The target is the Toll/interleukin-1 receptor-like protein from Brassicaceae.

Target sequence: MTSSSSLHCNVFLSFRGTDTRKTFISHLYQALVDRGITTFKDDETITIGKPFPQEILTAIQNSIFAIITISKNFASSMWCLIELQSIMKLQNRKQYVIVPIFYGVKPSDLRDEEGDFLKQLKQLKEGDFLKQLKEGDISSFVEEVLKWKAALKNVSTLQGKNPTDL

Starting nanobody, numbered sequentially along its chain: QVQLVESGGGLVQAGGSLRLSCAASGFTVSSYNMYWYRQAPGKEREWVAAILSNDGSTRYADSVKGRFTISRDNAKNTVYLQMNSLKPEDTAVYYCNVLVLSGIGGDTDYWGQGTQVTVSA

Computed backbone of the complex, before any changes:
Amino acid sequence: MTSSSSLHCNVFLSFRGTDTRKTFISHLYQALVDRGITTFKDDETITIGKPFPQEILTAIQNSIFAIITISKNFASSMWCLIELQSIMKLQNRKQYVIVPIFYGVKPSDLRDEEGDFLKQLKQLKEGDFLKQLKEGDISSFVEEVLKWKAALKNVSTLQGKNPTDL
Amino acid sequence: QVQLVESGGGLVQAGGSLRLSCAASGFTVSSYNMYWYRQAPGKEREWVAAILSNDGSTRYADSVKGRFTISRDNAKNTVYLQMNSLKPEDTAVYYCNVLVLSGIGGDTDYWGQGTQVTVSA
């Protein structure tokens, strides 16, 4: 018999694998699954040069919760930035909850105009961006970087958690 | 192309009922979260109801809970809003909505043209 519970949560986990201990993400994932929470965890060791998978976008838009682990080099990954921007598009939907985890960073670091996150954004390469465009997309690199910068600032304003709070 | 066409609005007396329809084309309604919003004159557009793609569960704004029901008919690719016990405060243009994420450069929030609901005292 399938569950008839009113608690049906699809959780999307966003994180930068190279920054976060695999045991942290694995324990978070397992804890959610053990509680019966359908959880999408993407092992995004990104294959540079391939478009961002539609399956990931579908998982984001149809989830109820997003847990975003913001770590030291988060903004060095275009994959993570695409996920972040996509998740933040759902911020104002009544059914969608966004939970940031500040993993070894502070929310203020994301707003620091002279900080590491903005430096990471400046180091992104337009050639890698162009490989992410789908047929018919007309976005410019500069516009997307500004949106990613705004998304980082936006997520820093949410009520978040540190790993020690978990 | 993604299109949403609302219909079923009209003038109704307080306490009455209406059923709104949102005919969708260019995508499958069961594959996406679908929403109803409304906008009264001089006010911002506000969320009313949602039906979730994952299991078909429904959510409602507090102001309509217990009176409105969102549903879908996958064979007709159509989403409905059954509105019962209507109040003058429900007077608004009602919009169907879907968000189709495409990552870089293509994220689009799609809206229908809207259908007017007027509830007389």

Every structure and outcome here is computed; nothing comes from a binding measurement.

## Positions 52 and 105

We give the binder aspartate in place of Leu52 (CDR2) and isoleucine in place of Gly105 (CDR3). Against the starting design, our incumbent, predicted binding is inferior. Leu52 rests against target Ile64, and the Gly105 backbone hydrogen-bonds to target Ser139. The mutant cannot be placed reliably, so we can only suspect a misplaced charge or a crowded loop.

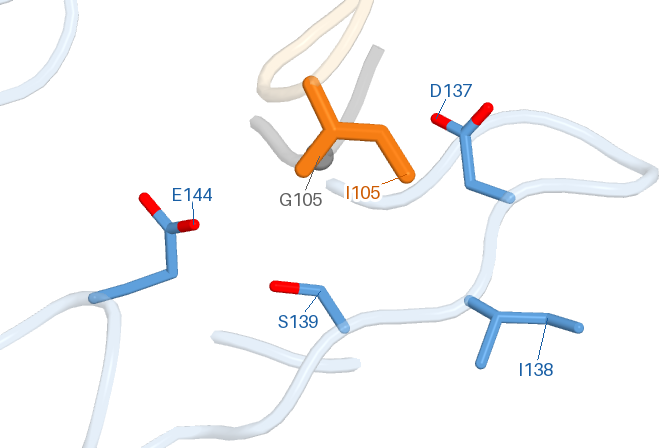
Isoleucine in place of Gly105 near target Ser139 and Glu144, with the old residue gray, the new orange and target residues blue. These views use one predicted model apiece and draw its polar contacts as dashes; the text counts only contacts that most of the models share.

## Positions 100 and 101

With phenylalanine in place of Val100 and glutamine in place of Leu101, both in CDR3, the modelled complex seems far more loosely bound. Val100 only grazes the target, but Leu101 nestles against target Leu57, Ile60, Gln61 and Lys89. The mutant's pose is uncertain; losing that hydrophobic anchor is a plausible cause.

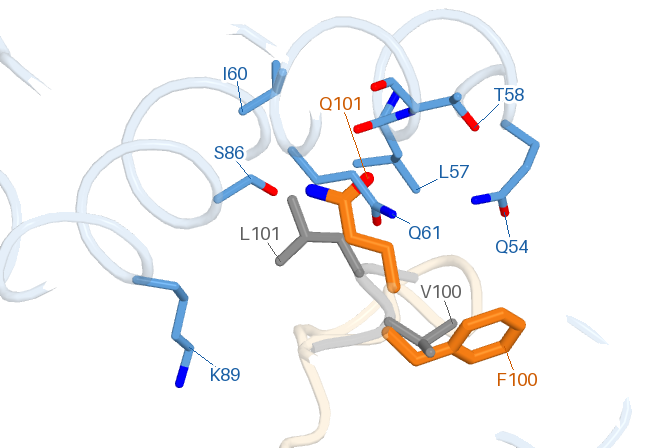
Gln101 and Phe100, laid onto the earlier pose, near target Leu57, Ile60 and Gln61.

## Positions 50 and 102

Now take glutamine in place of both Ala50 (CDR2) and Ser102 (CDR3). This mutant is predicted to bind more strongly than the incumbent. Both small residues hardly reach the target, whereas Gln50 lies against target Gln95 and Gln102 hydrogen-bonds to target Lys134. Longer polar side chains may bridge these gaps. We keep both edits.

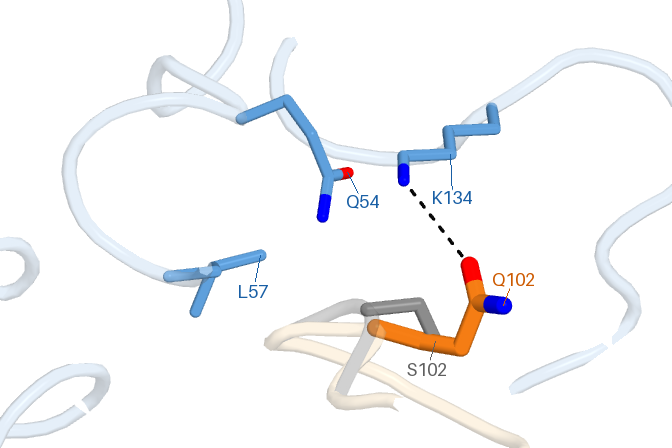
Glutamine in place of Ser102, with target Gln54, Leu57 and Lys134.

## Positions 100 and 104

With tyrosine in place of Val100 and glutamine in place of Ile104, computed affinity comes out behind. Tyr100 remains peripheral. Ile104, in CDR3, sits among target Ile82, Phe129, Gln132, Leu133 and Glu144; glutamine retains only Ile82 and Leu133, though its backbone bonds to target Ser139. This largely greasy pocket probably prefers a nonpolar occupant.

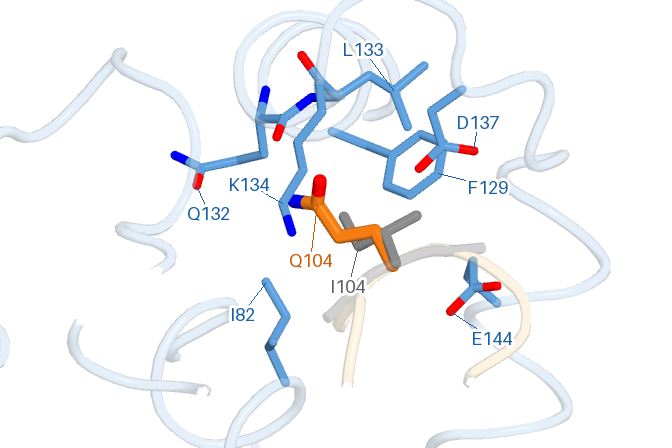
Glutamine in place of Ile104, with target Ile82, Phe129 and Leu133.

## Positions 53 and 107

From what the model says, threonine in place of Ser53 (CDR2) with alanine in place of Asp107 (CDR3) likely enhances binding. Position 53 trades a hydrogen bond to target Asn62 for packing, and position 107 loses its salt bridge to target Lys89 while still touching it. Exposed polar bonds can be worth little, but the contacts don't really explain the gain. This mutant becomes the incumbent.

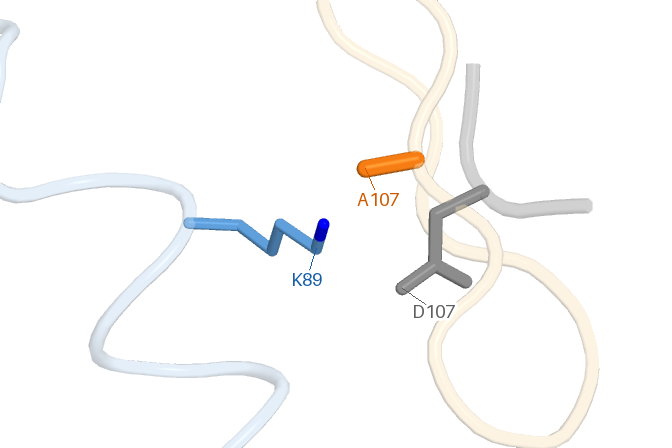
Alanine in place of Asp107, beside target Lys89.

## Positions 54 and 100

The mutant with methionine in place of Asn54 (CDR2) and isoleucine in place of Val100 shows essentially unchanged predicted binding. Asn54 skims target His8, while methionine leans on target Asn10. Ile100, like valine, just brushes target Gln61. Both positions look peripheral, and the incumbent stays.

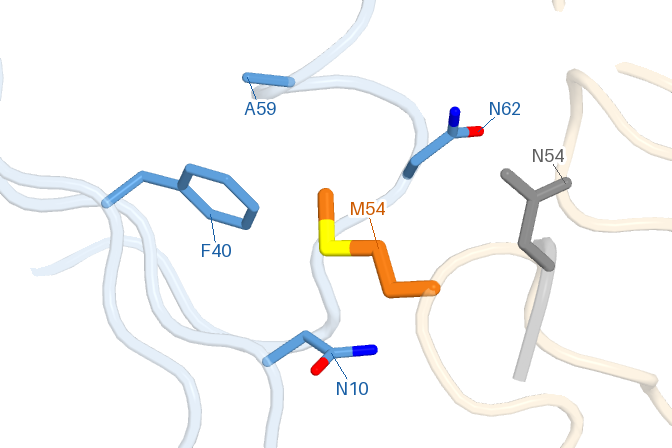
Methionine in place of Asn54 near target Asn10, with the old binder laid onto the new pose.

## Positions 33 and 54

We try proline in place of Asn33 (CDR1), again with methionine in place of Asn54. Predicted binding is inferior to the incumbent's. Asn33 hydrogen-bonds to target Asn62 through both backbone and side chain. Proline, which cannot donate such bonds, merely rests against target Gln61 and Asn62, and Met54 finds no lasting contact. The lost bonds may contribute.

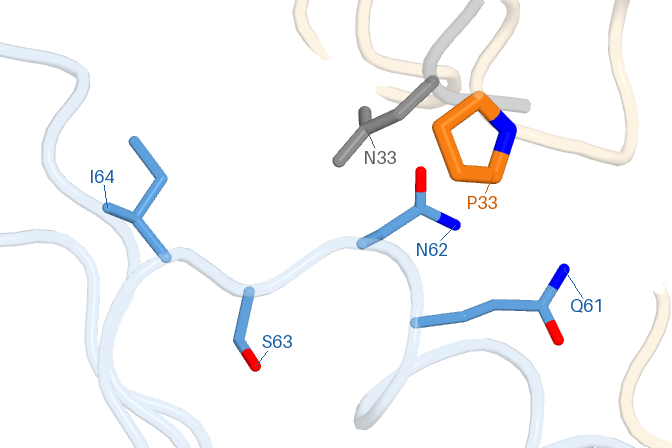
Proline in place of Asn33, with target Gln61 and Asn62.

## Positions 50 and 100

With alanine in place of Gln50 and isoleucine in place of Val100, the modelled complex seems more loosely bound. In the incumbent, Gln50 lightly touches target Ile64 and Gln95; alanine falls short. Since Ile100 was tolerated earlier and keeps its marginal contact, suspicion falls on losing the glutamine.

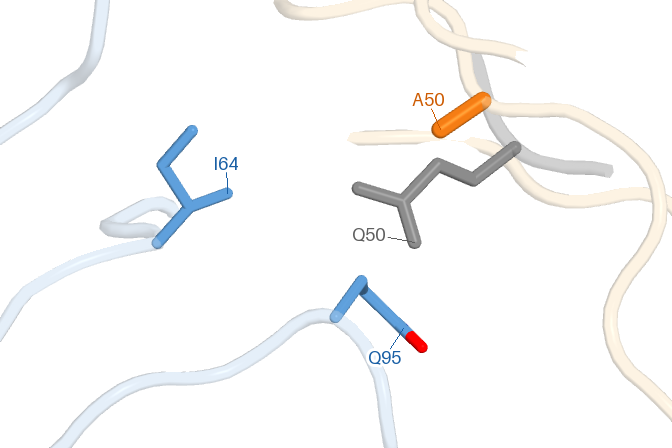
Alanine in place of Gln50, with target Ile64 and Gln95.

## Positions 33 and 100

Combine proline in place of Asn33 with isoleucine in place of Val100, and we predict about as good a binder as the incumbent. The pose shifts, bringing Pro33 against target Thr58 and Gln61. Binder residues 31, 33 and 53 let go of target Asn62, while binder Tyr35 gains a hydrogen bond to target Gln61. Rearrangement may compensate, so Asn33 is not indispensable. We keep neither edit.

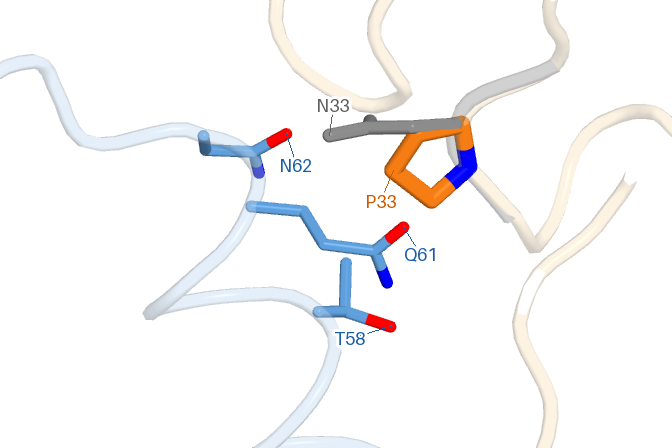
Proline in place of Asn33 near target Thr58, Gln61 and Asn62, with the old binder laid onto the new pose.

## Positions 35 and 59

With tryptophan in place of Tyr35 (CDR1) and aspartate in place of Arg59 (CDR2), computed affinity comes out behind. Tyr35 lies against target Arg93, whereas the bulkier tryptophan only grazes target Gln61. Aspartate loses arginine's light touch on target Ile64 and Gln95. Either loss could matter.

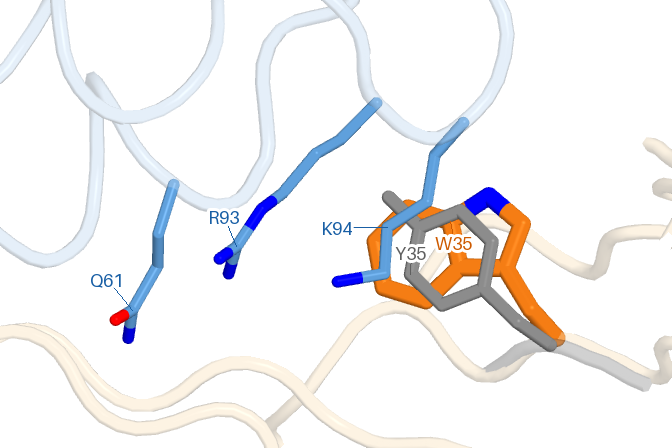
Tryptophan in place of Tyr35, with target Gln61, Arg93 and Lys94.

## Positions 102 and 103

The model suggests that glutamate in place of Gln102 with proline in place of Gly103, both in CDR3, diminishes binding. The incumbent's residues only skim the target here. Glu102 gains a salt bridge to target Lys134 and Pro103 meets target Leu57, but binder Ile104 loses target Ile82. Perhaps the stiffer loop unseats that anchor.

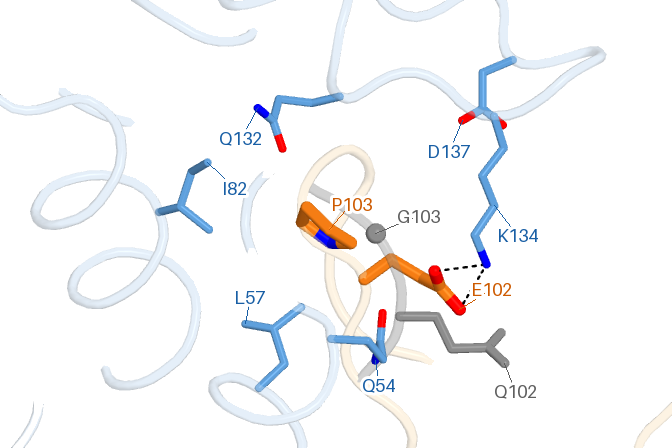
Pro103 and Glu102, with target Leu57, Ile82 and Lys134.

## Positions 31 and 59

The mutant with arginine in place of Ser31 (CDR1) and lysine in place of Arg59 shows poorer predicted binding. Position 31 keeps its backbone hydrogen bond to target Asn62, while Lys59 loses arginine's faint contacts. Positive charge alone may not suffice at 59, though such small changes explain little.

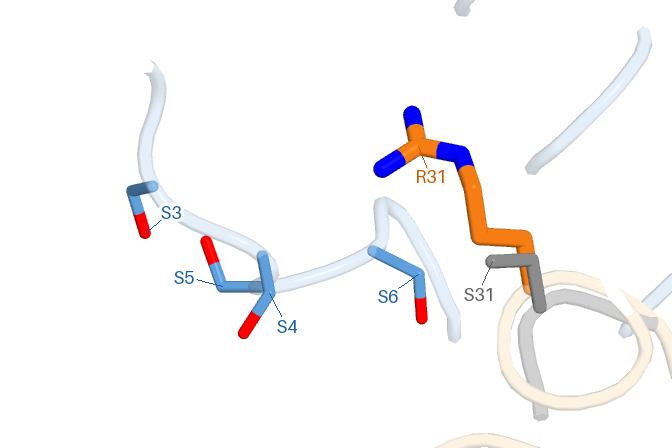
Arginine in place of Ser31, with target Ser3 through Ser6.

## Positions 59 and 99

We put tyrosine in place of Arg59 and glutamine in place of Leu99 (CDR3). Predicted binding is far inferior. Leu99 normally presses against target Leu90, and no dependable pose emerges for the mutant. Breaking that hydrophobic pairing could be costly, but Arg59 is gone too.

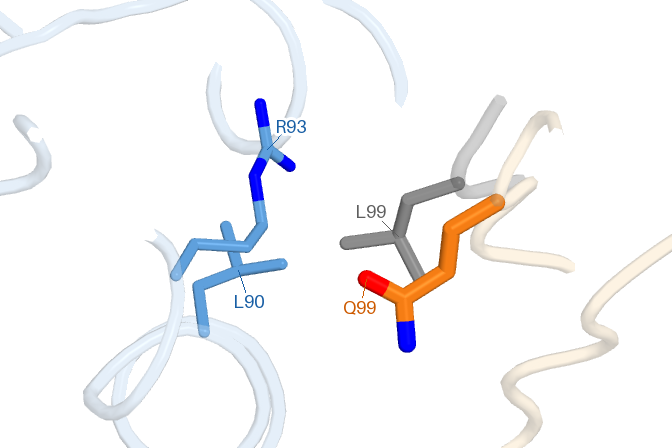
Glutamine in place of Leu99, with target Leu90 and Arg93.

## Positions 35 and 97

With asparagine in place of Tyr35 and glutamate in place of Asn97 (CDR3), the modelled complex seems more tightly bound. Both old residues engage target Arg93. Now Glu97 turns a hydrogen bond into a salt bridge, and Asn35 hydrogen-bonds to target Gln95. Binder Tyr37 switches its hydrogen bond from Arg93 to Gln95, and binder Arg59 settles against Gln95 too. The pair seems to suit both the charge and the amide, and joins the incumbent.

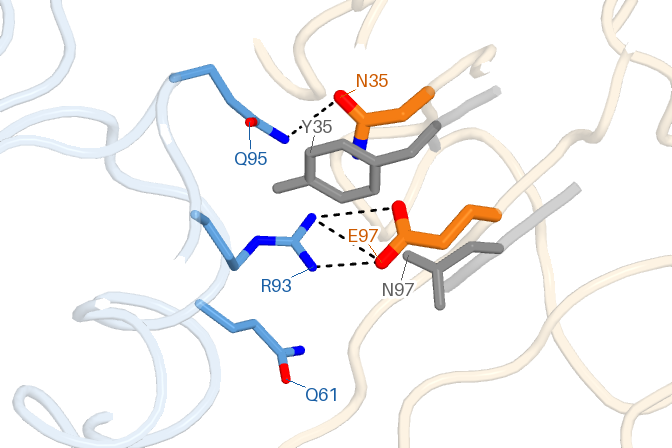
Asn35 and Glu97, with target Gln61, Arg93 and Gln95.

## Positions 50 and 52

With alanine in place of Gln50 and phenylalanine in place of Leu52, we predict a weaker binder than the incumbent. Phenylalanine meets target Ile64 more fully than leucine does, but Ala50 loses touch, and binder Tyr37 and Arg59 release target Gln95. Gln50 may support that network, consistent with the earlier alanine mutant.

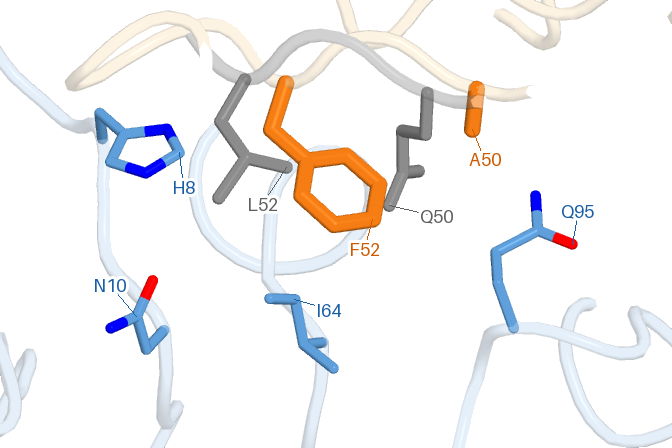
Phe52 and Ala50, with target His8, Asn10, Ile64 and Gln95.

## What this target wants

The best design carries Asn35, Gln50, Thr53, Glu97, Gln102 and Ala107. It is predicted to bind far better than the start, with a confidently modelled interface.

Final sequence: QVQLVESGGGLVQAGGSLRLSCAASGFTVSSYNMNWYRQAPGKEREWVAQILTNDGSTRYADSVKGRFTISRDNAKNTVYLQMNSLKPEDTAVYYCEVLVLQGIGGATDYWGQGTQVTVSA

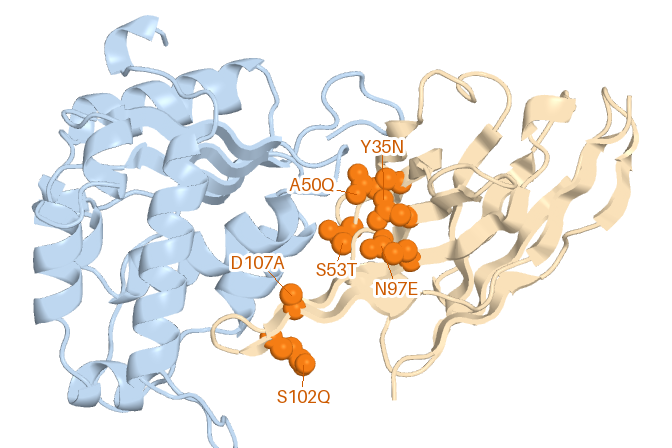
The final complex, target pale blue and binder pale orange, with changed side chains as orange spheres.

Since edits came in pairs, individual credit remains an inference. The predictions favor hydrophobic anchors in CDR3: Leu99 against target Leu90, Leu101 against target Ile60 and Gln61, and Ile104 in the pocket around target Phe129. Every mutant with glutamine at one of these fares worse.

Around that core, they favor acidic partners for target Arg93, namely Glu97 and Asp109, and hydrogen bonds to target Gln95 from Asn35, Tyr37 and Arg59, with Gln50 nearby. Binder Ser31 and Asn33 hold target Asn62, while alanine suffices beside target Lys89.

They discourage shrinking Gln50, replacing Arg59, and putting proline or bulk at the CDR3 glycines. Nor does an added salt bridge guarantee better predicted binding, especially if a hydrophobic anchor slips.